Substitution variants of a nanobody against a DUF192 domain-containing protein

The target is a DUF192 domain-containing protein from Betaproteobacteria.

Target sequence: MHKNAIKWHKMNKFLGINWIAGFLCTLVFATHNGNLIADPLLTYPIIINGMKLRVEVANEPETRAKGLMNRSVLANDRGMIFVFPSETRFSIWMKNTPIDLTVIFANKYGRIINIEHMTRNTLESHSPASPAMFAIEVSQESLIAKNAKPGDLIWGLEHVPSARN

Starting nanobody, numbered sequentially along the chain: EVQLVESGGGLVQPGGSLTLSCAASGFTLRGRAAAWYRQAPGKKRELVAGIDDEGDTEYMDSVKGRFTISRDNAKNSVYLQMNSLRAEDTAVYYCATWDALARASYLVWGQGTLVTVSS

Predicted structure:
Amino acid sequence: MHKNAIKWHKMNKFLGINWIAGFLCTLVFATHNGNLIADPLLTYPIIINGMKLRVEVANEPETRAKGLMNRSVLANDRGMIFVFPSETRFSIWMKNTPIDLTVIFANKYGRIINIEHMTRNTLESHSPASPAMFAIEVSQESLIAKNAKPGDLIWGLEHVPSARN
Amino acid sequence: EVQLVESGGGLVQPGGSLTLSCAASGFTLRGRAAAWYRQAPGKKRELVAGIDDEGDTEYMDSVKGRFTISRDNAKNSVYLQMNSLRAEDTAVYYCATWDALARASYLVWGQGTLVTVSS
């Protein structure tokens, strides 16, 4: 489906060099236990193609604007749901988002419209093929990203907080 | 009330030039990214050129060196200068904008302007 992945970063002239020369090798090398607890984020369960997903909710202009920016990891059973107040046309792009994601656009009934794979830090705009009320982002490596298809019904949306604007 | 209006399309000979304009009304283009798309009959809509809120640009390969996107926030407008036009550039050209600082934001489209390149 996707065939016009135009990467804006090649034209970005603002810097040329992300110099991170001052490495402090004092970082702990042996801590992969995930002992740094991020913010206690409120998540809600949904089901896509029989698979469970816990989603953070972006249902306000500010939370939709932030999305998963500056996140360096997203577990395969976690995601984000963008919620609009009604079916509309909107854009999602991967600016300042350093992980590869798959976006699933769904109508007000939770039926999947289209699915797009999104490359980290690209500026290509991704949009629903017809007016949508929801966009669900998951890791590109998740089983949901591999198996969800247009026409599938998402369960559990009735308890996801709605959007007012 | 919120609108993008494209203008400047028309009939032009191969090798000719055309300037498209996209004027925003009911909102400001400051802080928004903008792009030109085109759609030829029977083809999918494709990105032609984009410009972010900081003025950084990107172009599809087939138009690099021939087309230039620019913006003028004081005139609330985005432009596409098209030079060395070819028959395959014939399409309806659409302007679109979205919030340059947002992961997800409302998308505003124009109605389109037809460009025909033919002898």

All structures and effects described here are computational predictions, and none has been measured experimentally.

1. Our model suggests that changing binder Ala102 to Leu hinders recognition of the target relative to the starting design, which remains the reference. Ala102, in CDR3, rests against target Ala65 and hydrogen-bonds through its backbone to target Trp93. The variant has no reliable pose, perhaps because leucine is too bulky here.

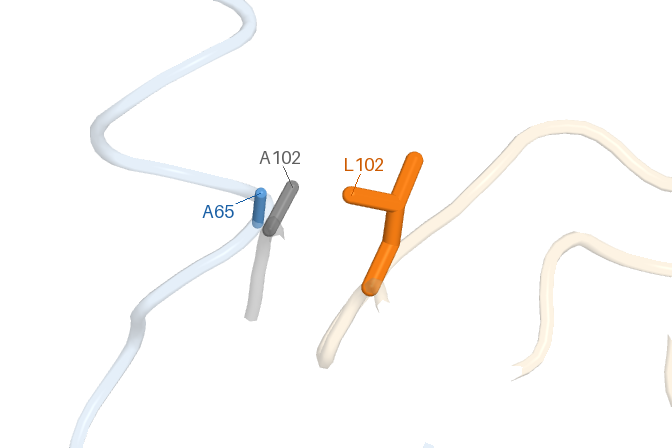
Ala102 to Leu near target Ala65, with the old side chain gray, the new one orange and the target blue. The close-ups each come from a single predicted structure, whose polar contacts are dashed; the discussion ignores those that don't recur across predictions.

2. The binder bearing Ala102 to Pro, Arg103 to Lys and Tyr106 to Pro is predicted to engage the target less tightly than the reference. The original CDR3 makes backbone hydrogen bonds with target Arg64, Ala65, Arg89, Ser91 and Trp93. Prolines restrict the backbone and lack an amide hydrogen, so they may disrupt this pairing, although the variant's placement is uncertain and no substitution is isolated.

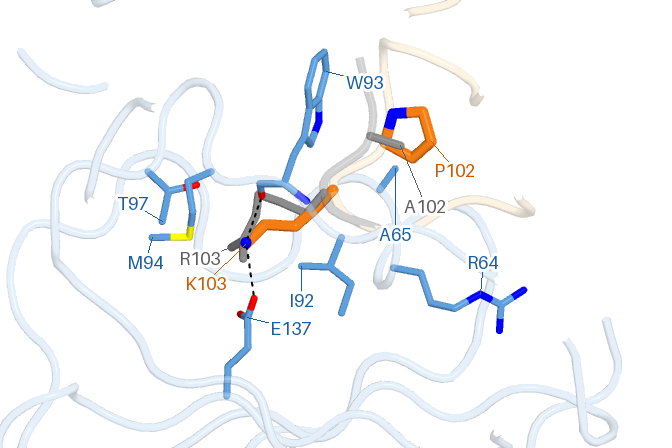
Arg103 to Lys and Ala102 to Pro, with target Ala65, Trp93 and Glu137.

3. Arg103 to Tyr with Leu107 to Glu probably gives a worse binder, according to the model. Arg103 forms a salt bridge with target Glu137, while Leu107 lies against target Phe90 and Ser91. No dependable pose emerges; losing the charge pair or placing a carboxylate on a largely nonpolar contact could each be costly.

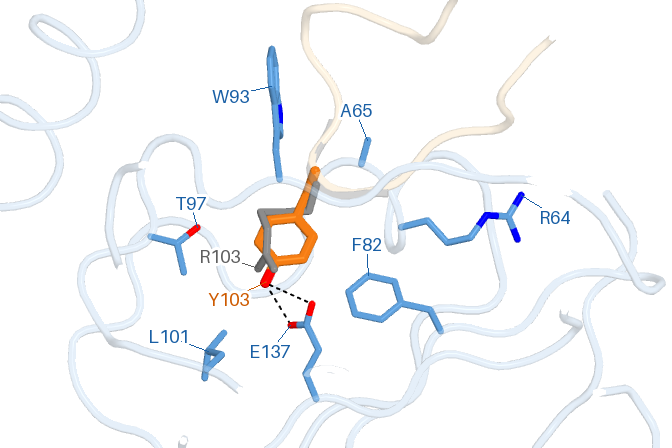
Arg103 to Tyr, with target Phe82, Trp93, Thr97 and Glu137.

4. With Ala34 to Met, Tyr59 to Ile and Leu107 to Val, the modelled binder appears to bind about as tightly, and the reference stands. Neither Met34 nor Ile59 makes a persistent target contact. Val107 preserves the backbone hydrogen bond to target Arg89 and the contact with Phe90, suggesting that a smaller aliphatic side chain suffices.

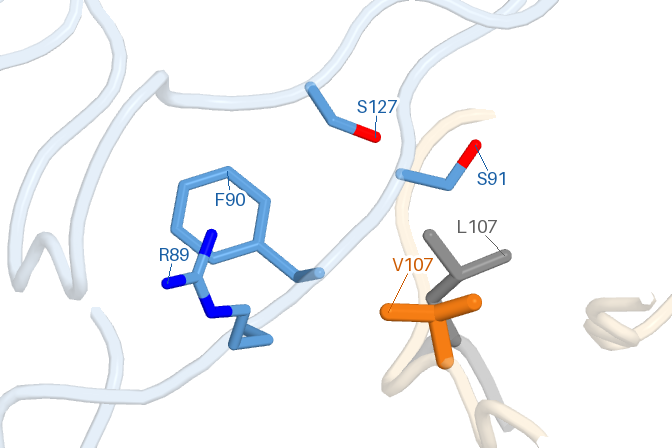
Leu107 to Val, with target Arg89, Phe90 and Ser91.

5. On changing Asp56 to Asn and Arg103 to Lys, predicted binding improves, and this variant becomes the reference. Lys103 retains the salt bridge to target Glu137 and the packing against Gly67, Met69, Phe82 and Thr97, but gives up the Lys66 contact and the Thr97 hydrogen bond. Asn56, in CDR2, grazes target Leu123, whereas Asp56 has no lasting contact. These differences do not clearly explain the gain.

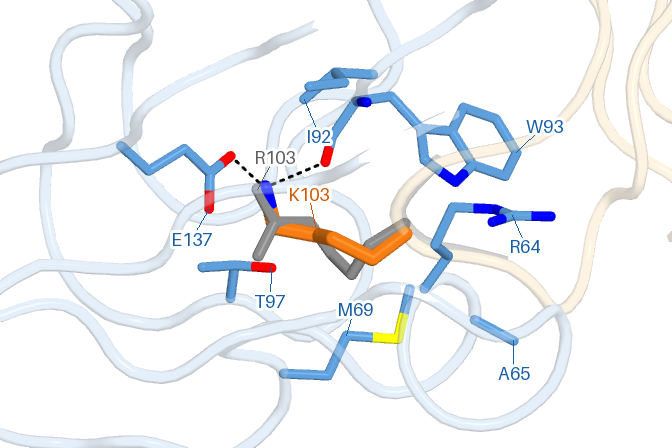
Arg103 to Lys, with target Met69, Trp93, Thr97 and Glu137.

6. For Glu54 to Ala, Ala102 to Arg and Lys103 to Leu, predicted binding is much lower. Glu54 has no stable target partner, so the CDR3 substitutions are likelier causes: leucine cannot pair with target Glu137, and arginine may crowd target Ala65. The pose is too uncertain to confirm either.

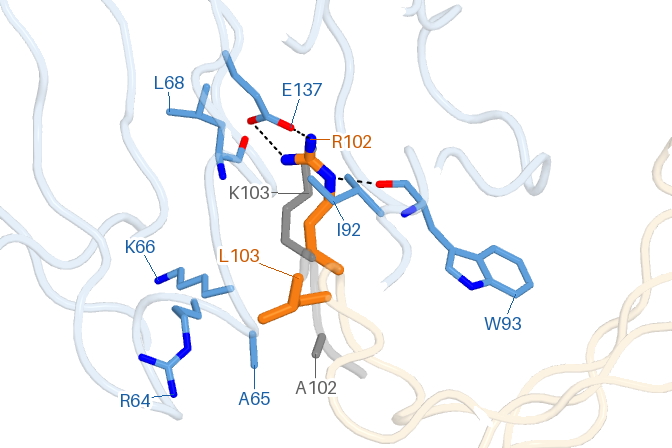
Lys103 to Leu and Ala102 to Arg, with target Ala65, Trp93 and Glu137.

7. Our model suggests that Ser105 to Gly hinders recognition. The backbone hydrogen bond with target Ser91 survives, but binder Leu107 loses its packing against target Arg89. Glycine's flexibility may loosen this stretch of CDR3.

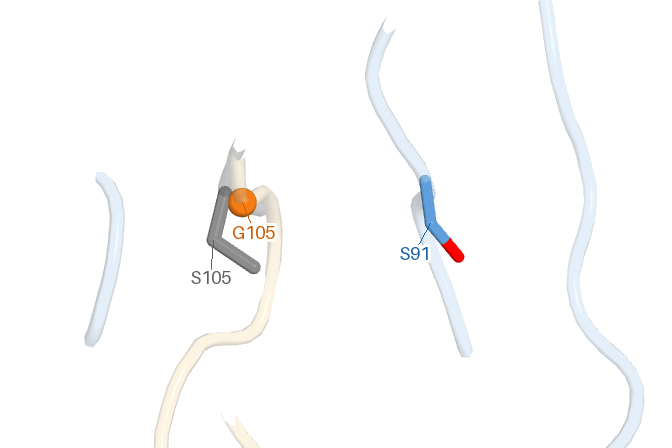
Ser105 to Gly, with target Ser91.

8. The binder bearing Asn56 to Phe, Asp99 to Phe and Ala100 to Tyr is expected to engage the target far less tightly than the reference. Before substitution, Ala100 sits against target Trp93, Asp99 skims the same residue, and Asn56 brushes target Leu123. The variant cannot be placed reliably; the added rings may crowd the interface or reshape CDR3.

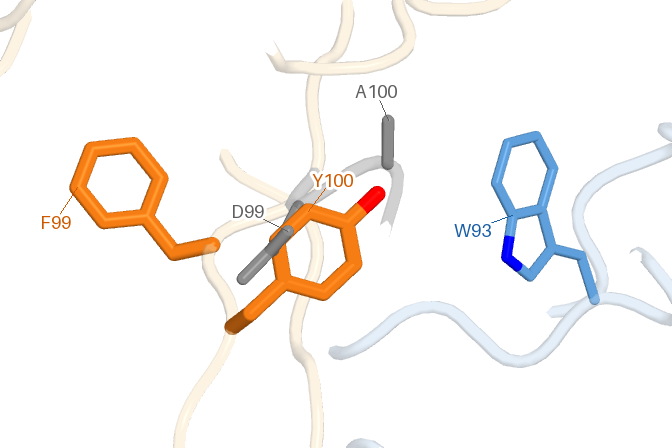
Ala100 to Tyr and Asp99 to Phe, overlaid on the reference pose, with target Trp93.

9. Trp98 to Tyr with Lys103 to Phe is predicted to give a much worse binder. Trp98 spans target Ser91, Trp93 and Ser125, a surface that tyrosine may cover less fully, and phenylalanine removes the positive charge facing target Glu137. Their separate effects are unknown, and no credible pose results.

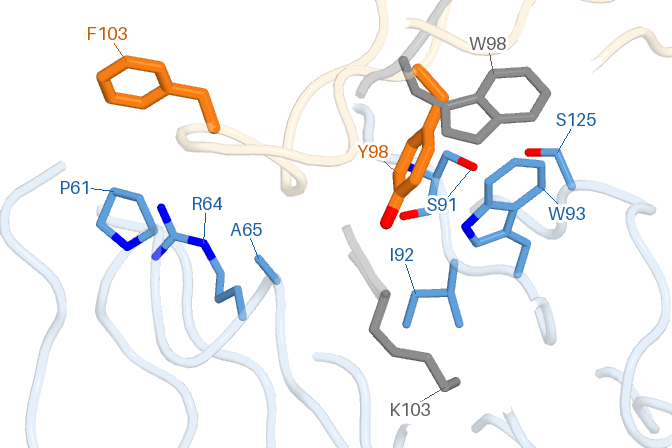
Lys103 to Phe and Trp98 to Tyr, overlaid on the reference pose, with target Ala65, Ser91, Trp93 and Ser125.

10. With Glu58 to Tyr, Leu101 to Tyr and Tyr106 to Leu, the modelled binder appears to bind more tightly and becomes the reference. Glu58 contacts target Leu123 and hydrogen-bonds to its backbone; Tyr58 lies across Leu123 and Glu124 and bonds to the Ser125 backbone instead. Replacing a negative charge with a ring beside target Glu124 plausibly helps, though it is not tested alone. Binder position 101 stays marginal to target Ala65 and Met69, while Leu106 keeps contact with target Phe84 and Thr88 but loses Asn165.

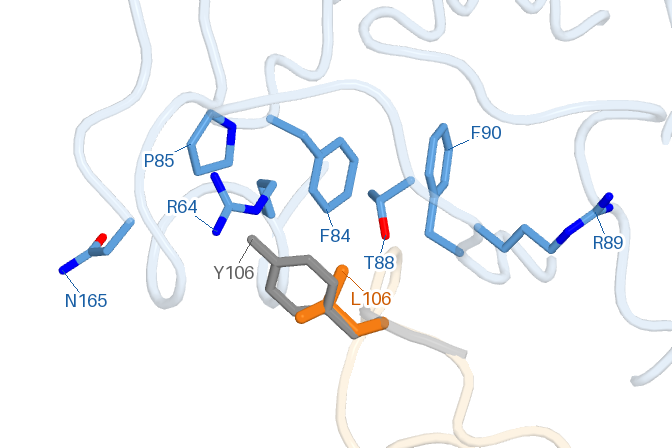
Tyr106 to Leu, with target Phe84, Thr88 and Asn165.

11. On changing Trp98 to Ile and Lys103 to Ser, predicted binding deteriorates sharply, leaving no well-defined pose. Isoleucine lacks the broad ring that meets target Trp93, and serine offers neither the reach to cover target Met69 and Phe82 nor a charge for Glu137.

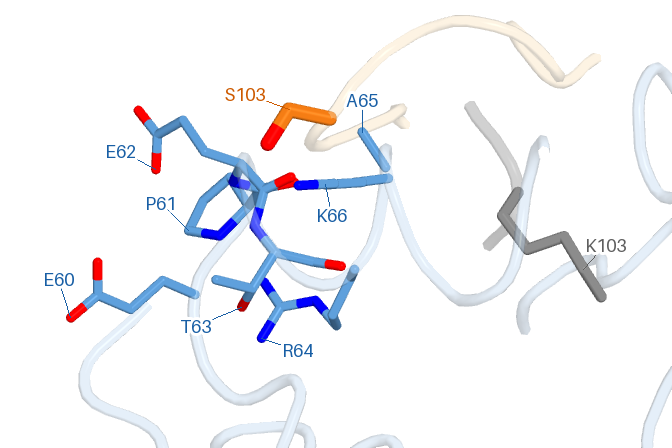
Lys103 to Ser, overlaid on the reference pose, with target Arg64, Ala65 and Lys66.

12. For Ala33 to Trp, Asp52 to Ile and Ala104 to Tyr, computed binding is much lower. In the reference, Ala33 and Asp52 both touch target Trp93, and Ala104 fits against target Phe82 and Ile92. Large rings probably overfill spaces suited to methyl groups, although the variant's geometry is unresolved.

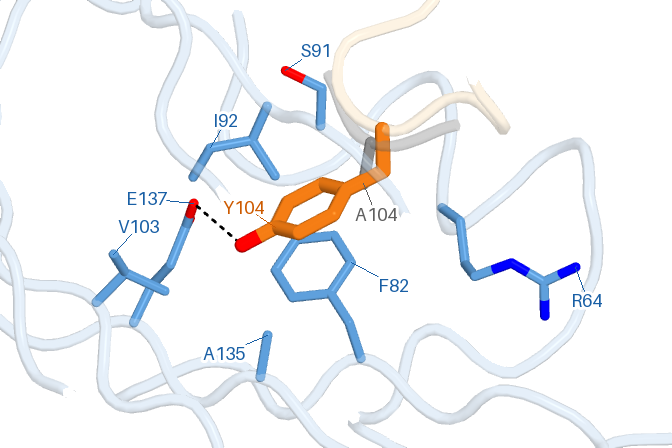
Ala104 to Tyr, with target Arg64, Phe82 and Ile92.

13. Our model suggests that Asp53 to Glu has little effect on recognition, and the reference is retained. Either acid forms a salt bridge with target Lys95. Binder Asp52 now also pairs with Lys95, while Tyr58 exchanges its contacts with target Leu123 and Ser125 for a hydrogen bond to Glu124. These changes may offset one another.

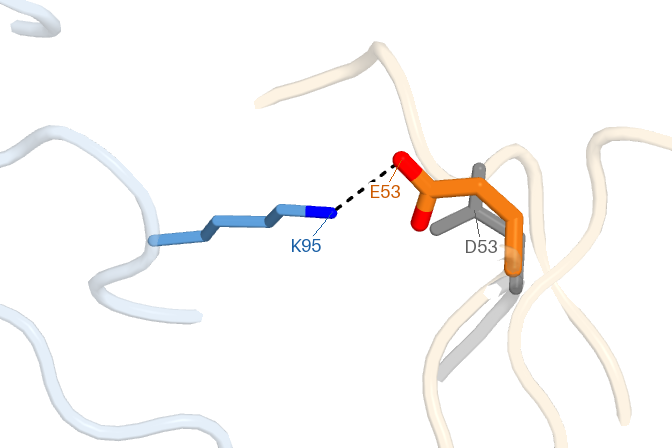
Asp53 to Glu, with target Lys95.

14. The binder bearing Asp52 to Phe and Tyr58 to Arg is predicted to engage the target less tightly than the reference. Phe52 still meets target Trp93 and Leu123, but Arg58 only brushes Leu123 and loses the tyrosine's contacts with Glu124 and Ser125. Binder Asp53 and Ala100 also disengage from target Lys95 and Trp93, respectively, suggesting a disturbance beyond the substituted sites.

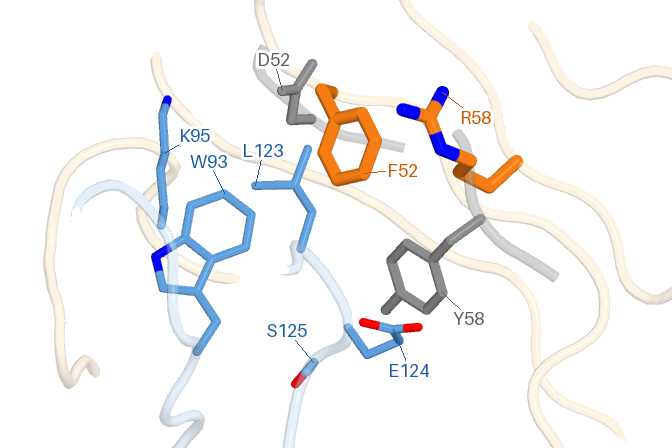
Asp52 to Phe and Tyr58 to Arg, with target Trp93, Lys95, Leu123, Glu124 and Ser125.

15. Combining Ala33 to Leu, Asn56 to Tyr and Lys103 to Thr probably gives a worse binder, according to the model. The nanobody adopts a different pose, with Leu33 on target Ile47, Tyr56 on target Pro45 and His159, and Thr103 scarcely reaching target Met51 and Leu143. Losing the salt bridge to target Glu137, or crowding Trp93, may disfavor the original site.

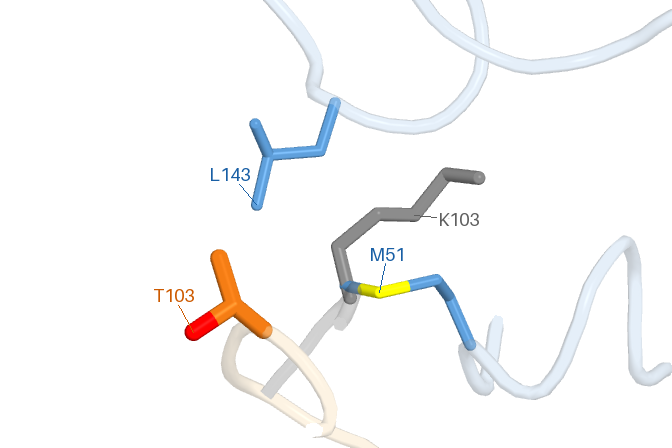
Lys103 to Thr, with the reference overlaid on the variant's pose beside target Met51 and Leu143.

16. With Asp99 to Met, the modelled binder appears to bind far less tightly and has no trustworthy pose. Asp99 makes only glancing contact with target Trp93, so its contacts do not explain the loss. It may instead support the conformation of CDR3.

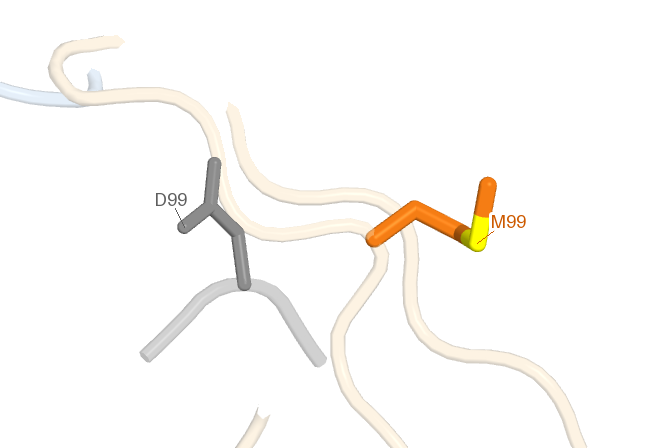
Asp99 to Met, overlaid on the reference pose, with no target residue near enough to draw.

17. On changing Leu106 to Tyr, predicted binding improves, and this variant becomes the reference. Both side chains contact target Phe84 and Thr88, but an aromatic ring may complement Phe84 better. Elsewhere, a like-charge approach between binder Arg45 and target Arg89 disappears, as does the hydrogen bond from Tyr58 to target Ser125. This reversion suggests that the gain in variant 10 comes from Tyr58, Tyr101 or both.

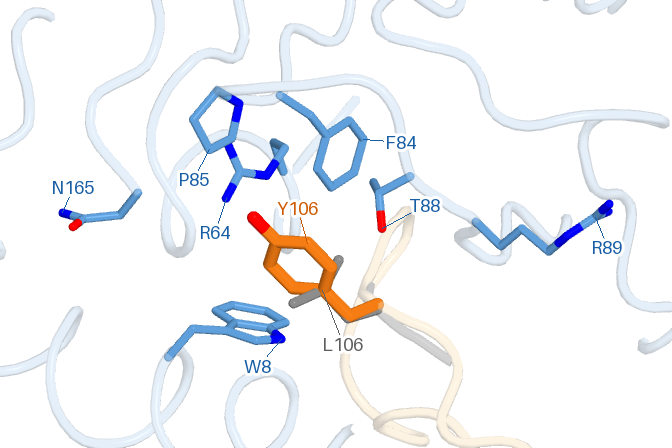
Leu106 to Tyr, with the earlier binder overlaid on the variant's pose beside target Phe84, Thr88 and Arg89.

18. For Ser105 to Met, predicted binding is much lower. Met105 keeps the backbone bond to target Ser91 and reaches target Phe14, but the pose shifts. Binder Leu107 loses its hydrogen bond and packing with target Arg89, and binder Leu47 leaves target Glu124. Together with variant 7, this suggests that position 105 needs a small side chain without glycine's flexibility.

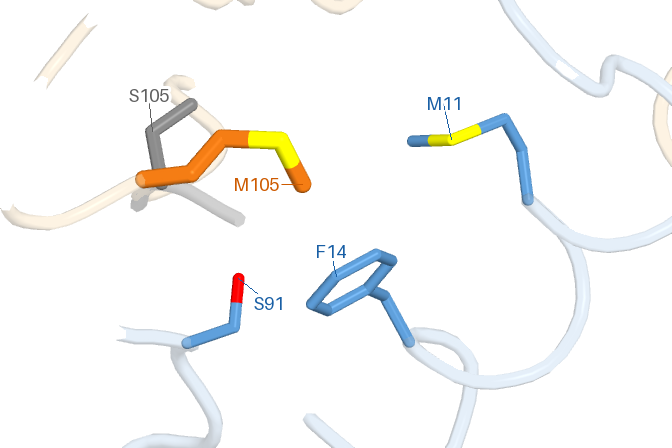
Ser105 to Met, with the reference overlaid on the variant's pose beside target Met11, Phe14 and Ser91.

The best design overall is variant 17, which carries Asp56 to Asn, Glu58 to Tyr, Leu101 to Tyr and Arg103 to Lys. It is predicted to bind far better than the starting nanobody, with moderate confidence in the modelled interface.

Final sequence: EVQLVESGGGLVQPGGSLTLSCAASGFTLRGRAAAWYRQAPGKKRELVAGIDDEGNTYYMDSVKGRFTISRDNAKNSVYLQMNSLRAEDTAVYYCATWDAYAKASYLVWGQGTLVTVSS

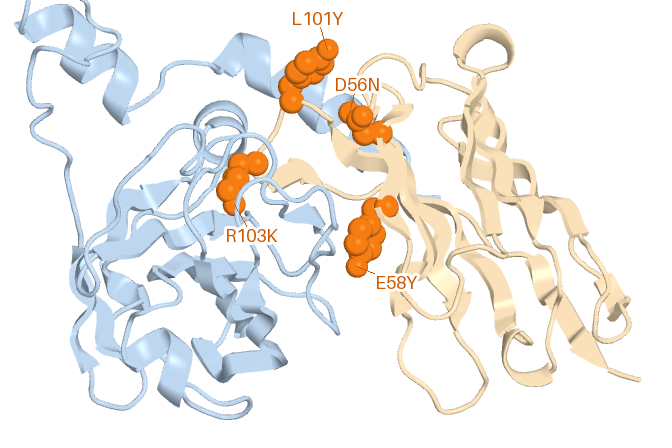
The final complex, with the target pale blue, the binder pale orange and side chains that differ from the start as orange spheres.

The predictions favor an interface carried by CDR3, whose residues 102 to 105 and 107 make backbone hydrogen bonds with target Arg64, Ala65, Arg89, Ser91 and Trp93. Binder position 103 calls for a long, positively charged side chain that passes target Met69 and Phe82 to reach Glu137. Every variant with a neutral residue there fares worse, although each also carries other substitutions. Small residues are favored at 102 and 105, and probably at 33, 100 and 104. Aromatic side chains suit 98, against target Trp93, and 106, against target Phe84, while 107 appears to accept leucine or valine.

In CDR2, the models favor an acid at 53 for target Lys95 and, less certainly, tyrosine at 58 beside target Glu124. They argue against added bulk at the small positions, proline or glycine in the hydrogen-bonded stretch of CDR3, and hydrophobic replacement of binder Asp99, despite its minimal contact with the target.